Student: The target is Ribonuclease H, from Bacteria. What are the two sequences?

Tutor: Target sequence: MEVELYCDGACLGNPGPGGWAYLLRVRTDAGPKEKEAAGAEKATTNNRMELMGAIMGLRALTRPCTVDLYCDSQYVVKGIQSWIKGWKAKGWRKADGKPVLNEELWRELDAQVARHKVTAHWVRGHAGHPENERVDRLASDAAKGVA
Starting binder: DKKQRLKRIFPRFLRRFVKRLLEENEKEDKKKDVKGDSKEDYRFKKKARSLISFLKALEDNDIDSEDIEIVLEMFPELLELNFETDRRRKKNRI
Nobody has measured binding here: the structures and the effects of every mutation come from a structure prediction model.

Student: The first variant carries Ser50Asn, Ser53Gly and Glu73Lys. Positions 50 and 53 lie a turn apart on the binder's second helix, and 73 is on its third. What happens to the prediction?

Tutor: Predicted binding is greatly improved, and all three mutations carry forward in the new incumbent. The starting binder has no reliable placement on the target, so there are no old contacts to compare. In the new model, the Asn50 side chain hydrogen-bonds to the target's Asn46 and Asp72, including the backbone of Asp72. Gly53 uses its own backbone to hydrogen-bond to the target's Asn47. Lys73 lies against the target's Trp122, and its backbone hydrogen-bonds to Arg124. A plausible reading is that Asn, with a polar amide, suits the polar surroundings at 50 better than the smaller Ser. The three changes arrive together, though, so their shares can't be separated.

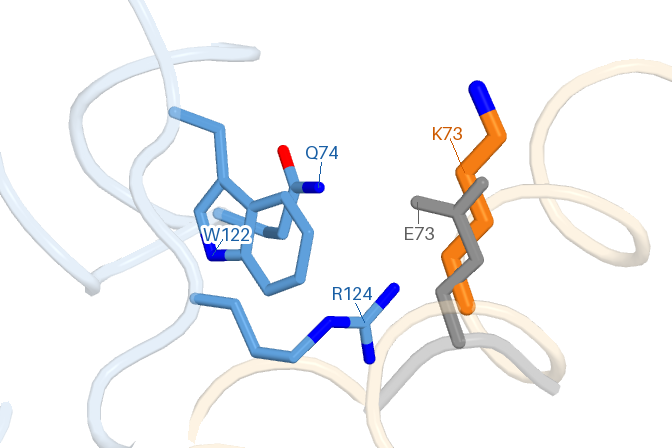
Close-up of Glu73Lys with the target's Gln74, Trp122 and Arg124; the old side chain is gray, the new one orange and the target's residues blue. Here and below, any dashes link polar atoms that lie close in one sampled model; the text follows the consensus of the predictions, so the two can differ.

Student: Next come Tyr42Leu on the second helix, with Asp67Glu and Ile70Gln on the third. Does the incumbent survive that challenge?

Tutor: It does, because predicted binding is greatly reduced. In the incumbent, Tyr42 hydrogen-bonds to and lies against the target's Asp136, whereas Leu42 has no lasting contact. Asp67 forms a salt bridge with the target's Lys78; Glu67 still touches that lysine but no longer pairs with it. Ile70 rests on the target's Gln74, and Gln70 makes only fleeting contact there. Elsewhere, Lys46 loses its salt bridge with Asp136 and Asp60 loses its contacts with Lys94, while Ile63 gains contact with Trp83. Leu has no polar group to replace the Tyr hydroxyl, which may contribute, but no single mutation can be blamed.

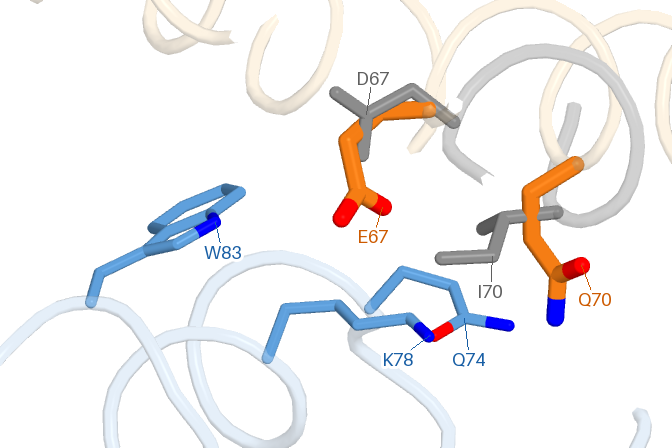
Close-up of Ile70Gln and Asp67Glu, with the target's Gln74, Lys78 and Trp83.

Student: Another variant puts Tyr42Leu together with Lys46Ser and Asn50Ser, all along the second helix. How does it compare with the incumbent?

Tutor: Much worse: predicted binding is greatly reduced, so the incumbent stays. Lys46 normally makes salt bridges with the target's Asp8, Asp72 and Asp136, and its side chain hydrogen-bonds to the backbone of Gly9. Ser46 keeps none of this. Leu42 again loses the contacts with Asp136, and Ser50 gives up the hydrogen bonds to Asn46 and Asp72 for weak contact with Asn46 and Glu50. Ser is short and uncharged, so it probably can't replace Lys beside these acids. How much each mutation costs remains open.

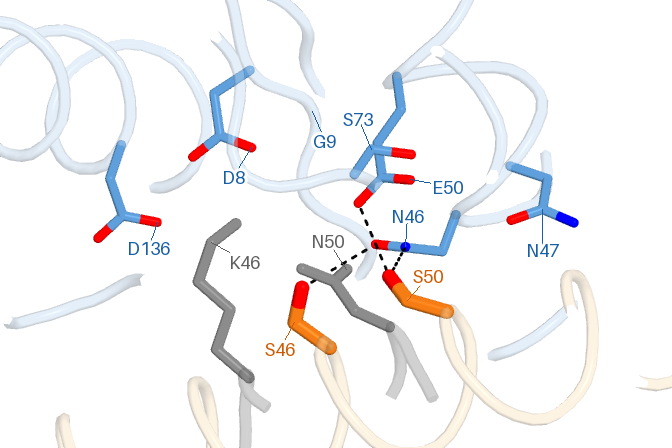
Close-up of Lys46Ser and Asn50Ser, with the target's Asp8, Gly9, Asn46, Asn47, Glu50, Ser73 and Asp136.

Student: What if position 46 changes alone, as Lys46Gln? Gln is also long and polar, but neutral.

Tutor: Predicted binding is reduced, which isolates a cost at this position. Gln46 keeps the hydrogen bond to the backbone of the target's Gly9 and gains one to Asn46, yet the salt bridges with Asp8, Asp72 and Asp136 are gone. Those acids belong to the enzyme's well-known acidic active site. The likely lesson is that hydrogen bonding alone doesn't make up for the lost positive charge. The incumbent keeps Lys46.

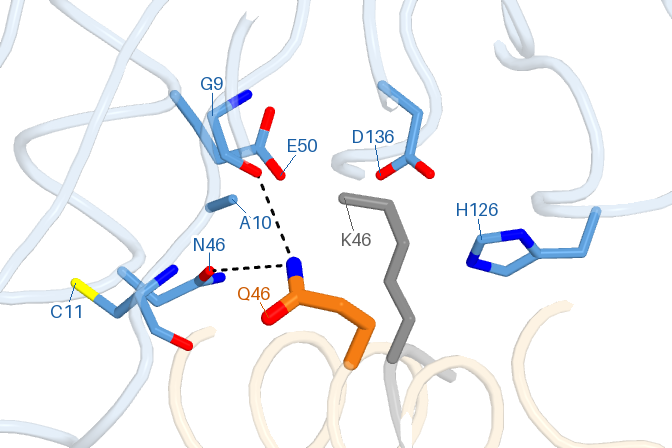
Close-up of Lys46Gln, with the target's Gly9, Ala10, Cys11, Asn46, Glu50, His126 and Asp136.

Student: Now Arg43Asn and Gly53Thr on the second helix, plus Asp62Val in the loop that follows it. What does that trio do?

Tutor: It leaves predicted binding greatly reduced, and none of the three is kept. The contacts explain this only in part. Asn43 still touches the target's His126, as Arg43 does. Thr53 still hydrogen-bonds to Asn47 and also touches Asn47 and Tyr75, in place of the backbone hydrogen bond from Gly53. Asp62 has only a faint contact with Lys90, and Val62 has none. Away from the mutations, Glu66 loses its salt bridge with Lys78. Thr is bulkier than Gly and may fit less easily at 53, but this variant can't prove it.

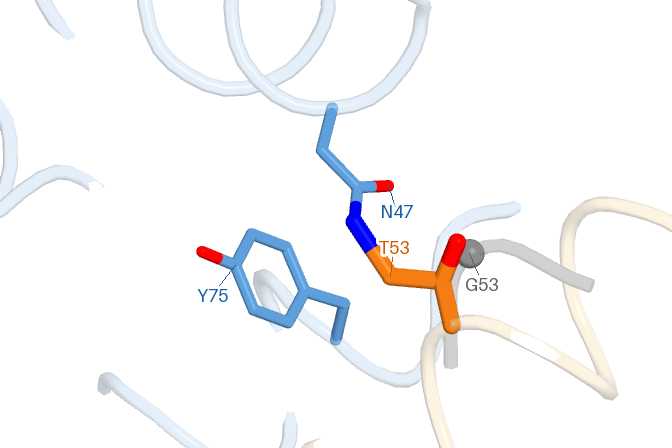
Close-up of Gly53Thr, with the target's Asn47 and Tyr75.

Student: Asp67Asn is a single mutation on the third helix, nearly the same size but without the charge. Is that enough to matter?

Tutor: Apparently so: predicted binding is reduced. Asp67 forms a salt bridge with the target's Lys78, and Asn67 has no lasting contact at all. Asp64 also loses its salt bridge with Lys78, and Asp60 loses its contacts with Lys94, although Ile63 gains contact with Trp83. Since the shapes are so similar, the missing negative charge is the likeliest reason. Asp67 remains in the incumbent.

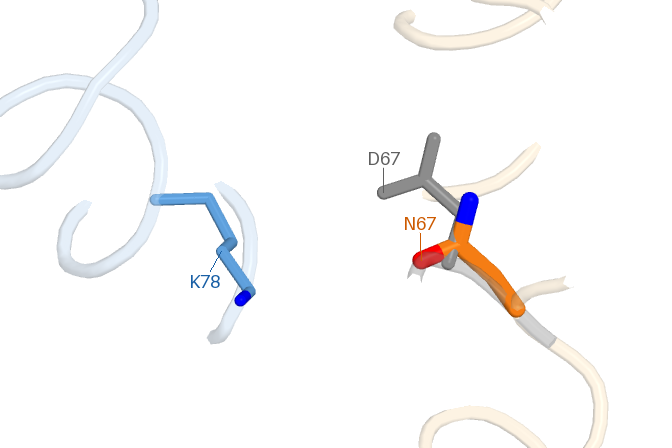
Close-up of Asp67Asn, with the target's Lys78.

Student: Lys32Val and Asp62Glu, both in loops, are combined with Asn50Ser on the second helix. Where does that variant land?

Tutor: Below the incumbent, with predicted binding reduced. Neither Lys32 nor Val32 has a steady contact with the target, and position 62 goes from a faint touch on Lys90 to nothing. The clear difference is at 50, where Asn hydrogen-bonds to the target's Asn46 and Asp72 but Ser hydrogen-bonds to Glu50 instead. Ser's shorter side chain may be unable to keep the original partners. That makes Asn50Ser the leading suspect, though the variant doesn't isolate it.

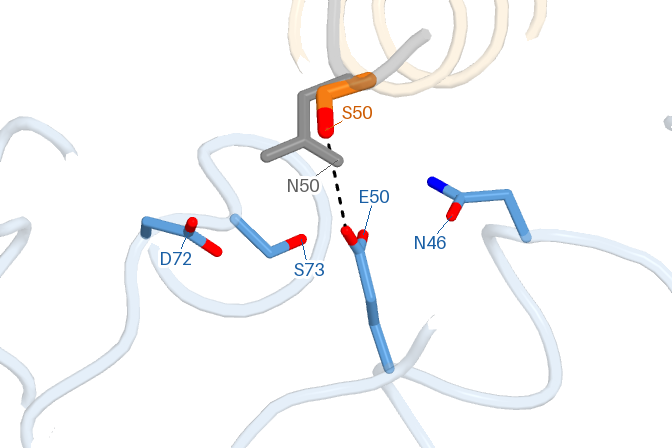
Close-up of Asn50Ser, with the target's Asn46, Glu50, Asp72 and Ser73.

Student: Met74Asp swaps a greasy side chain for an acid on the third helix. What is the effect?

Tutor: Predicted binding is reduced, and Met74 stays. Met74 lies against the target's Gln74, while Asp74 touches Trp122 instead. Lys73 loses its own contact with Trp122, and Lys46 loses its salt bridge with Asp136. A small charged group is probably a poorer partner than Met for the broad aromatic face of Trp122.

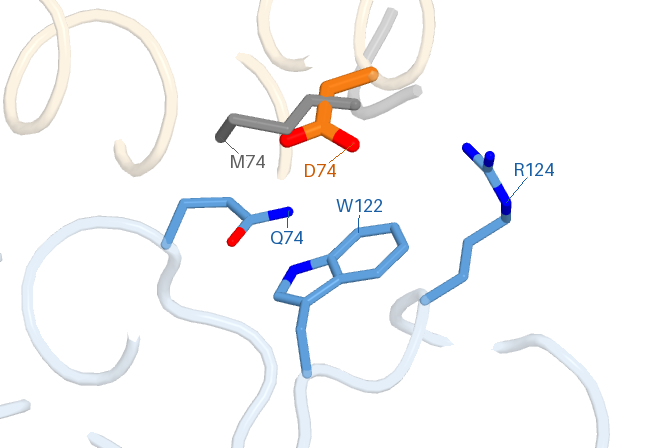
Close-up of Met74Asp, with the target's Gln74, Trp122 and Arg124.

Student: Position 67 changes alone again, this time as Asp67His. Can an aromatic ring do the job there?

Tutor: Not according to the model, which has predicted binding reduced. His67 only grazes the target's Lys78 and Trp83, and the salt bridge between Asp67 and Lys78 disappears, as does the one from Asp64. His lacks the negative charge that Asp offers to Lys78, which would account for the drop. The incumbent is unchanged.

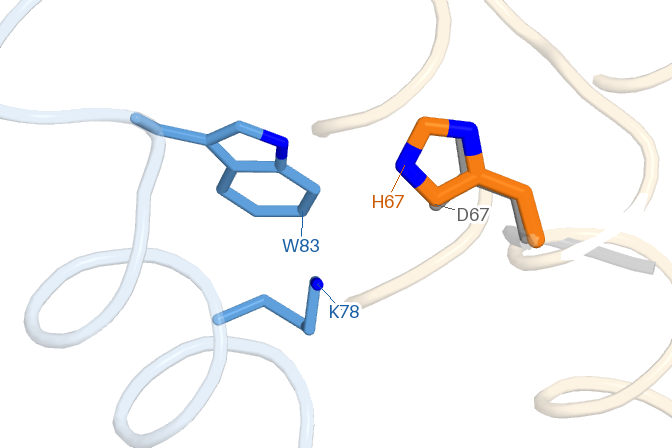
Close-up of Asp67His, with the target's Lys78 and Trp83.

Student: Tyr42Phe removes only a hydroxyl from the second helix. It comes with Glu66Ile and Asp67Glu on the third. What is the verdict?

Tutor: Predicted binding is greatly reduced. Phe42 rests on the target's Ser140 and loses the hydrogen bond and contact with Asp136. Ile66 has no steady contact where Glu66 had a salt bridge with Lys78, and Glu67 barely reaches that same lysine. Asp64 loses its salt bridge with Lys78 too, and Phe54 no longer touches it. The loss of acidic partners around Lys78 is a reasonable explanation, but the mutations are tested together, so none takes the blame alone.

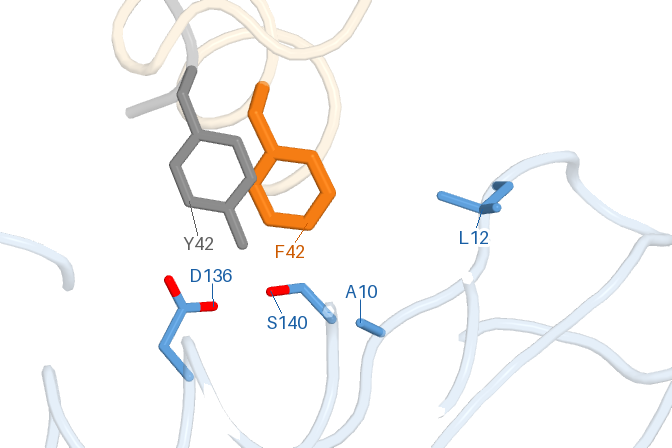
Close-up of Tyr42Phe, with the target's Ala10, Leu12, Asp136 and Ser140.

Student: Lys46Glu reverses the charge at 46 and changes nothing else. What follows?

Tutor: Predicted binding is greatly reduced, and the model no longer places Glu46 reliably, so its new contacts can't be read. What is lost is clear: salt bridges from Lys46 to the target's Asp8, Asp72 and Asp136, and the hydrogen bond to the backbone of Gly9. A negative side chain should be repelled by those acids, which fits a larger penalty than neutral Gln brings. Lys46 holds its place.

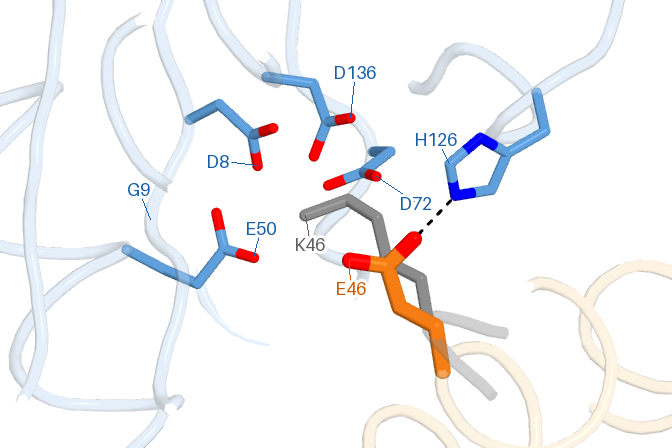
Close-up of Lys46Glu, with the target's Asp8, Gly9, Glu50, Asp72, His126 and Asp136.

Student: Tyr42Phe returns, now with Glu66Gln and Met74Phe on the third helix. Does the new company change the outcome?

Tutor: This time predicted binding is essentially unchanged, and the incumbent stays. Phe42 touches the target's His126 and Asp136 without the hydrogen bond. Gln66 still touches Lys78 but loses the salt bridge. Phe74 keeps contact with Gln74 and adds Trp122, and Glu77 gains a salt bridge with Arg124. Against that, Lys46 loses its salt bridge with Asp136, Lys73 loses its contacts with Trp122 and Arg124, and Lys47 comes near Arg124, a like charge. Gains and losses may cancel, with aromatic Phe74 suiting Trp122, but the mix hides each mutation's effect.

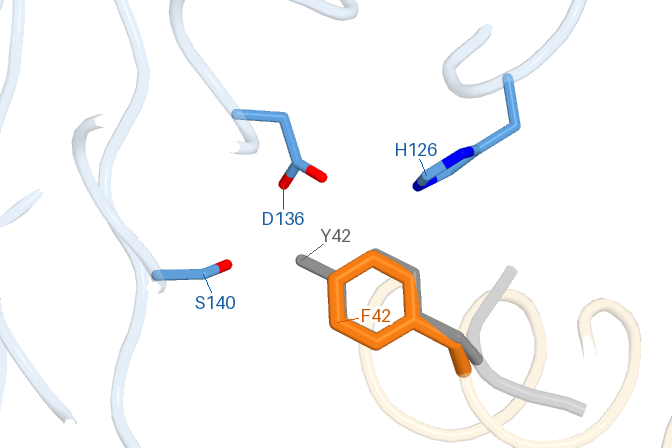
Close-up of Tyr42Phe, with the target's His126, Asp136 and Ser140.

Student: Lys73Val revisits a position from the first variant, on its own. Does Lys73 matter?

Tutor: It seems to, since predicted binding is reduced. Yet the contacts don't say why: Val73, like Lys73, lies against the target's Trp122 and makes the backbone hydrogen bond to Arg124. The cause is best left open, and Lys73 is retained.

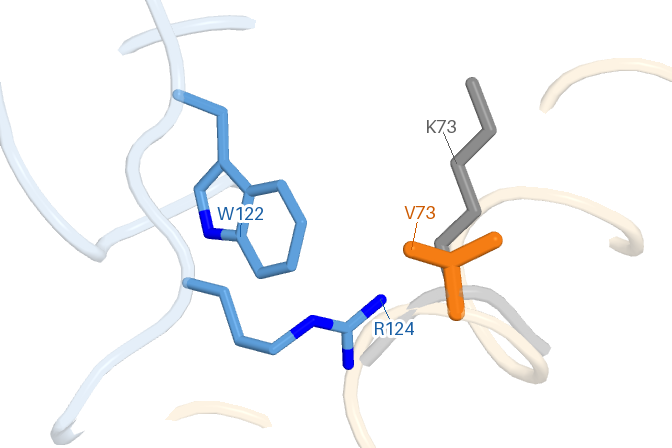
Close-up of Lys73Val, with the target's Trp122 and Arg124.

Student: Ile70Tyr is another single mutation, placing a larger aromatic side chain on the third helix. How does it fare?

Tutor: Predicted binding is improved, so Tyr70 joins Asn50, Gly53 and Lys73 in the new incumbent. Ile70 touches the target's Gln74; Tyr70 touches Gln74 and Trp122. Around it, Met74 moves from Gln74 to Trp122, and Glu77 gains a salt bridge with Arg124. There is a price, as Lys73 loses its backbone hydrogen bond to Arg124 and sits near that like charge. The larger aromatic ring probably helps by covering more of the target's surface, including Trp122.

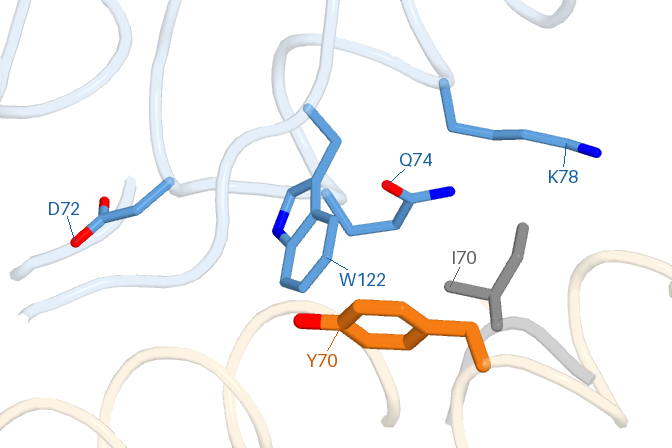
Close-up of Ile70Tyr, with the target's Asp72, Gln74, Lys78 and Trp122.

Student: Against this new incumbent, Arg49Asp changes the second helix from basic to acidic. What does the model say?

Tutor: Predicted binding is reduced, and Arg49 stays. The Arg49 side chain hydrogen-bonds to the backbone of the target's Cys11 and lies against Asn46. Asp49 still touches Asn46 and gains a hydrogen bond and contact with Asn14, but the link to Cys11 is lost. Asp is much shorter than Arg, which may be why it doesn't keep that partner.

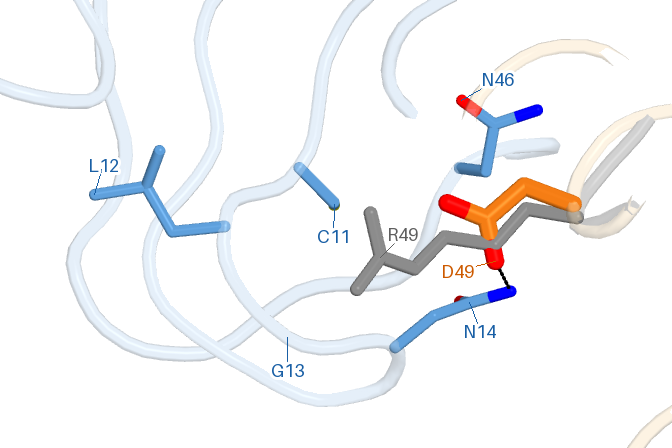
Close-up of Arg49Asp, with the target's Cys11, Leu12, Gly13, Asn14 and Asn46.

Student: Which sequence stands as the overall best?

Tutor: It is the starting binder with Ser50Asn, Ser53Gly, Glu73Lys and Ile70Tyr, and its predicted binding is greatly improved over the start.
Final sequence: DKKQRLKRIFPRFLRRFVKRLLEENEKEDKKKDVKGDSKEDYRFKKKARNLIGFLKALEDNDIDSEDIEYVLKMFPELLELNFETDRRRKKNRI

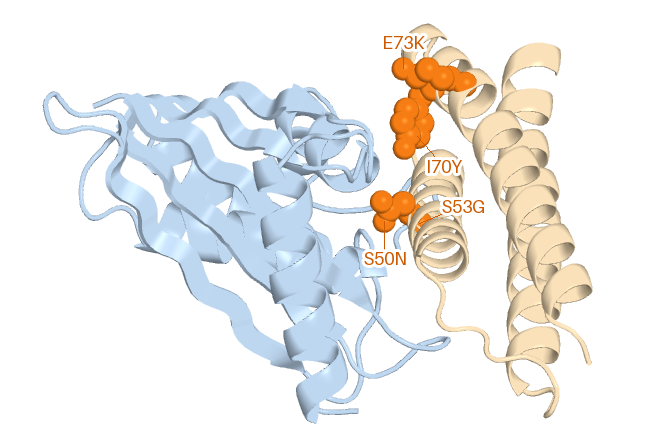
The whole final complex, with the target in pale blue, the binder in pale orange and the side chains that differ from the start as orange spheres.

Student: So what does this target want from a binder?

Tutor: The predictions favor a second helix that brings positive charge to the acidic site. Position 46 is the clearest case: Lys pairs with Asp8, Asp72 and Asp136, neutral Gln is worse, and acidic Glu is much worse. Arg is favored over Asp at 49. Asn looks best at 50, since both variants with Ser there do worse, though always alongside other mutations. Gly at 53 is kept, but the case against Thr is equally entangled. At 42, an aromatic residue seems sensible: Leu appears only in much weaker variants, while Phe appears in one poor combination and one neutral one.

The third helix needs acids facing Lys78. Asp67 is the best supported, as Asn and His each reduce predicted binding alone, and longer Glu appears only in losing combinations. Glu66 also pairs with Lys78, but its own value is not isolated. Near Gln74 and Trp122, the model favors a broad aromatic at 70, where Tyr beats Ile, and Met over Asp at 74. Lys73 is preferred to Val for reasons the contacts don't reveal. Above all, avoid placing negative charge against the acidic site, or removing it from the side that meets Lys78.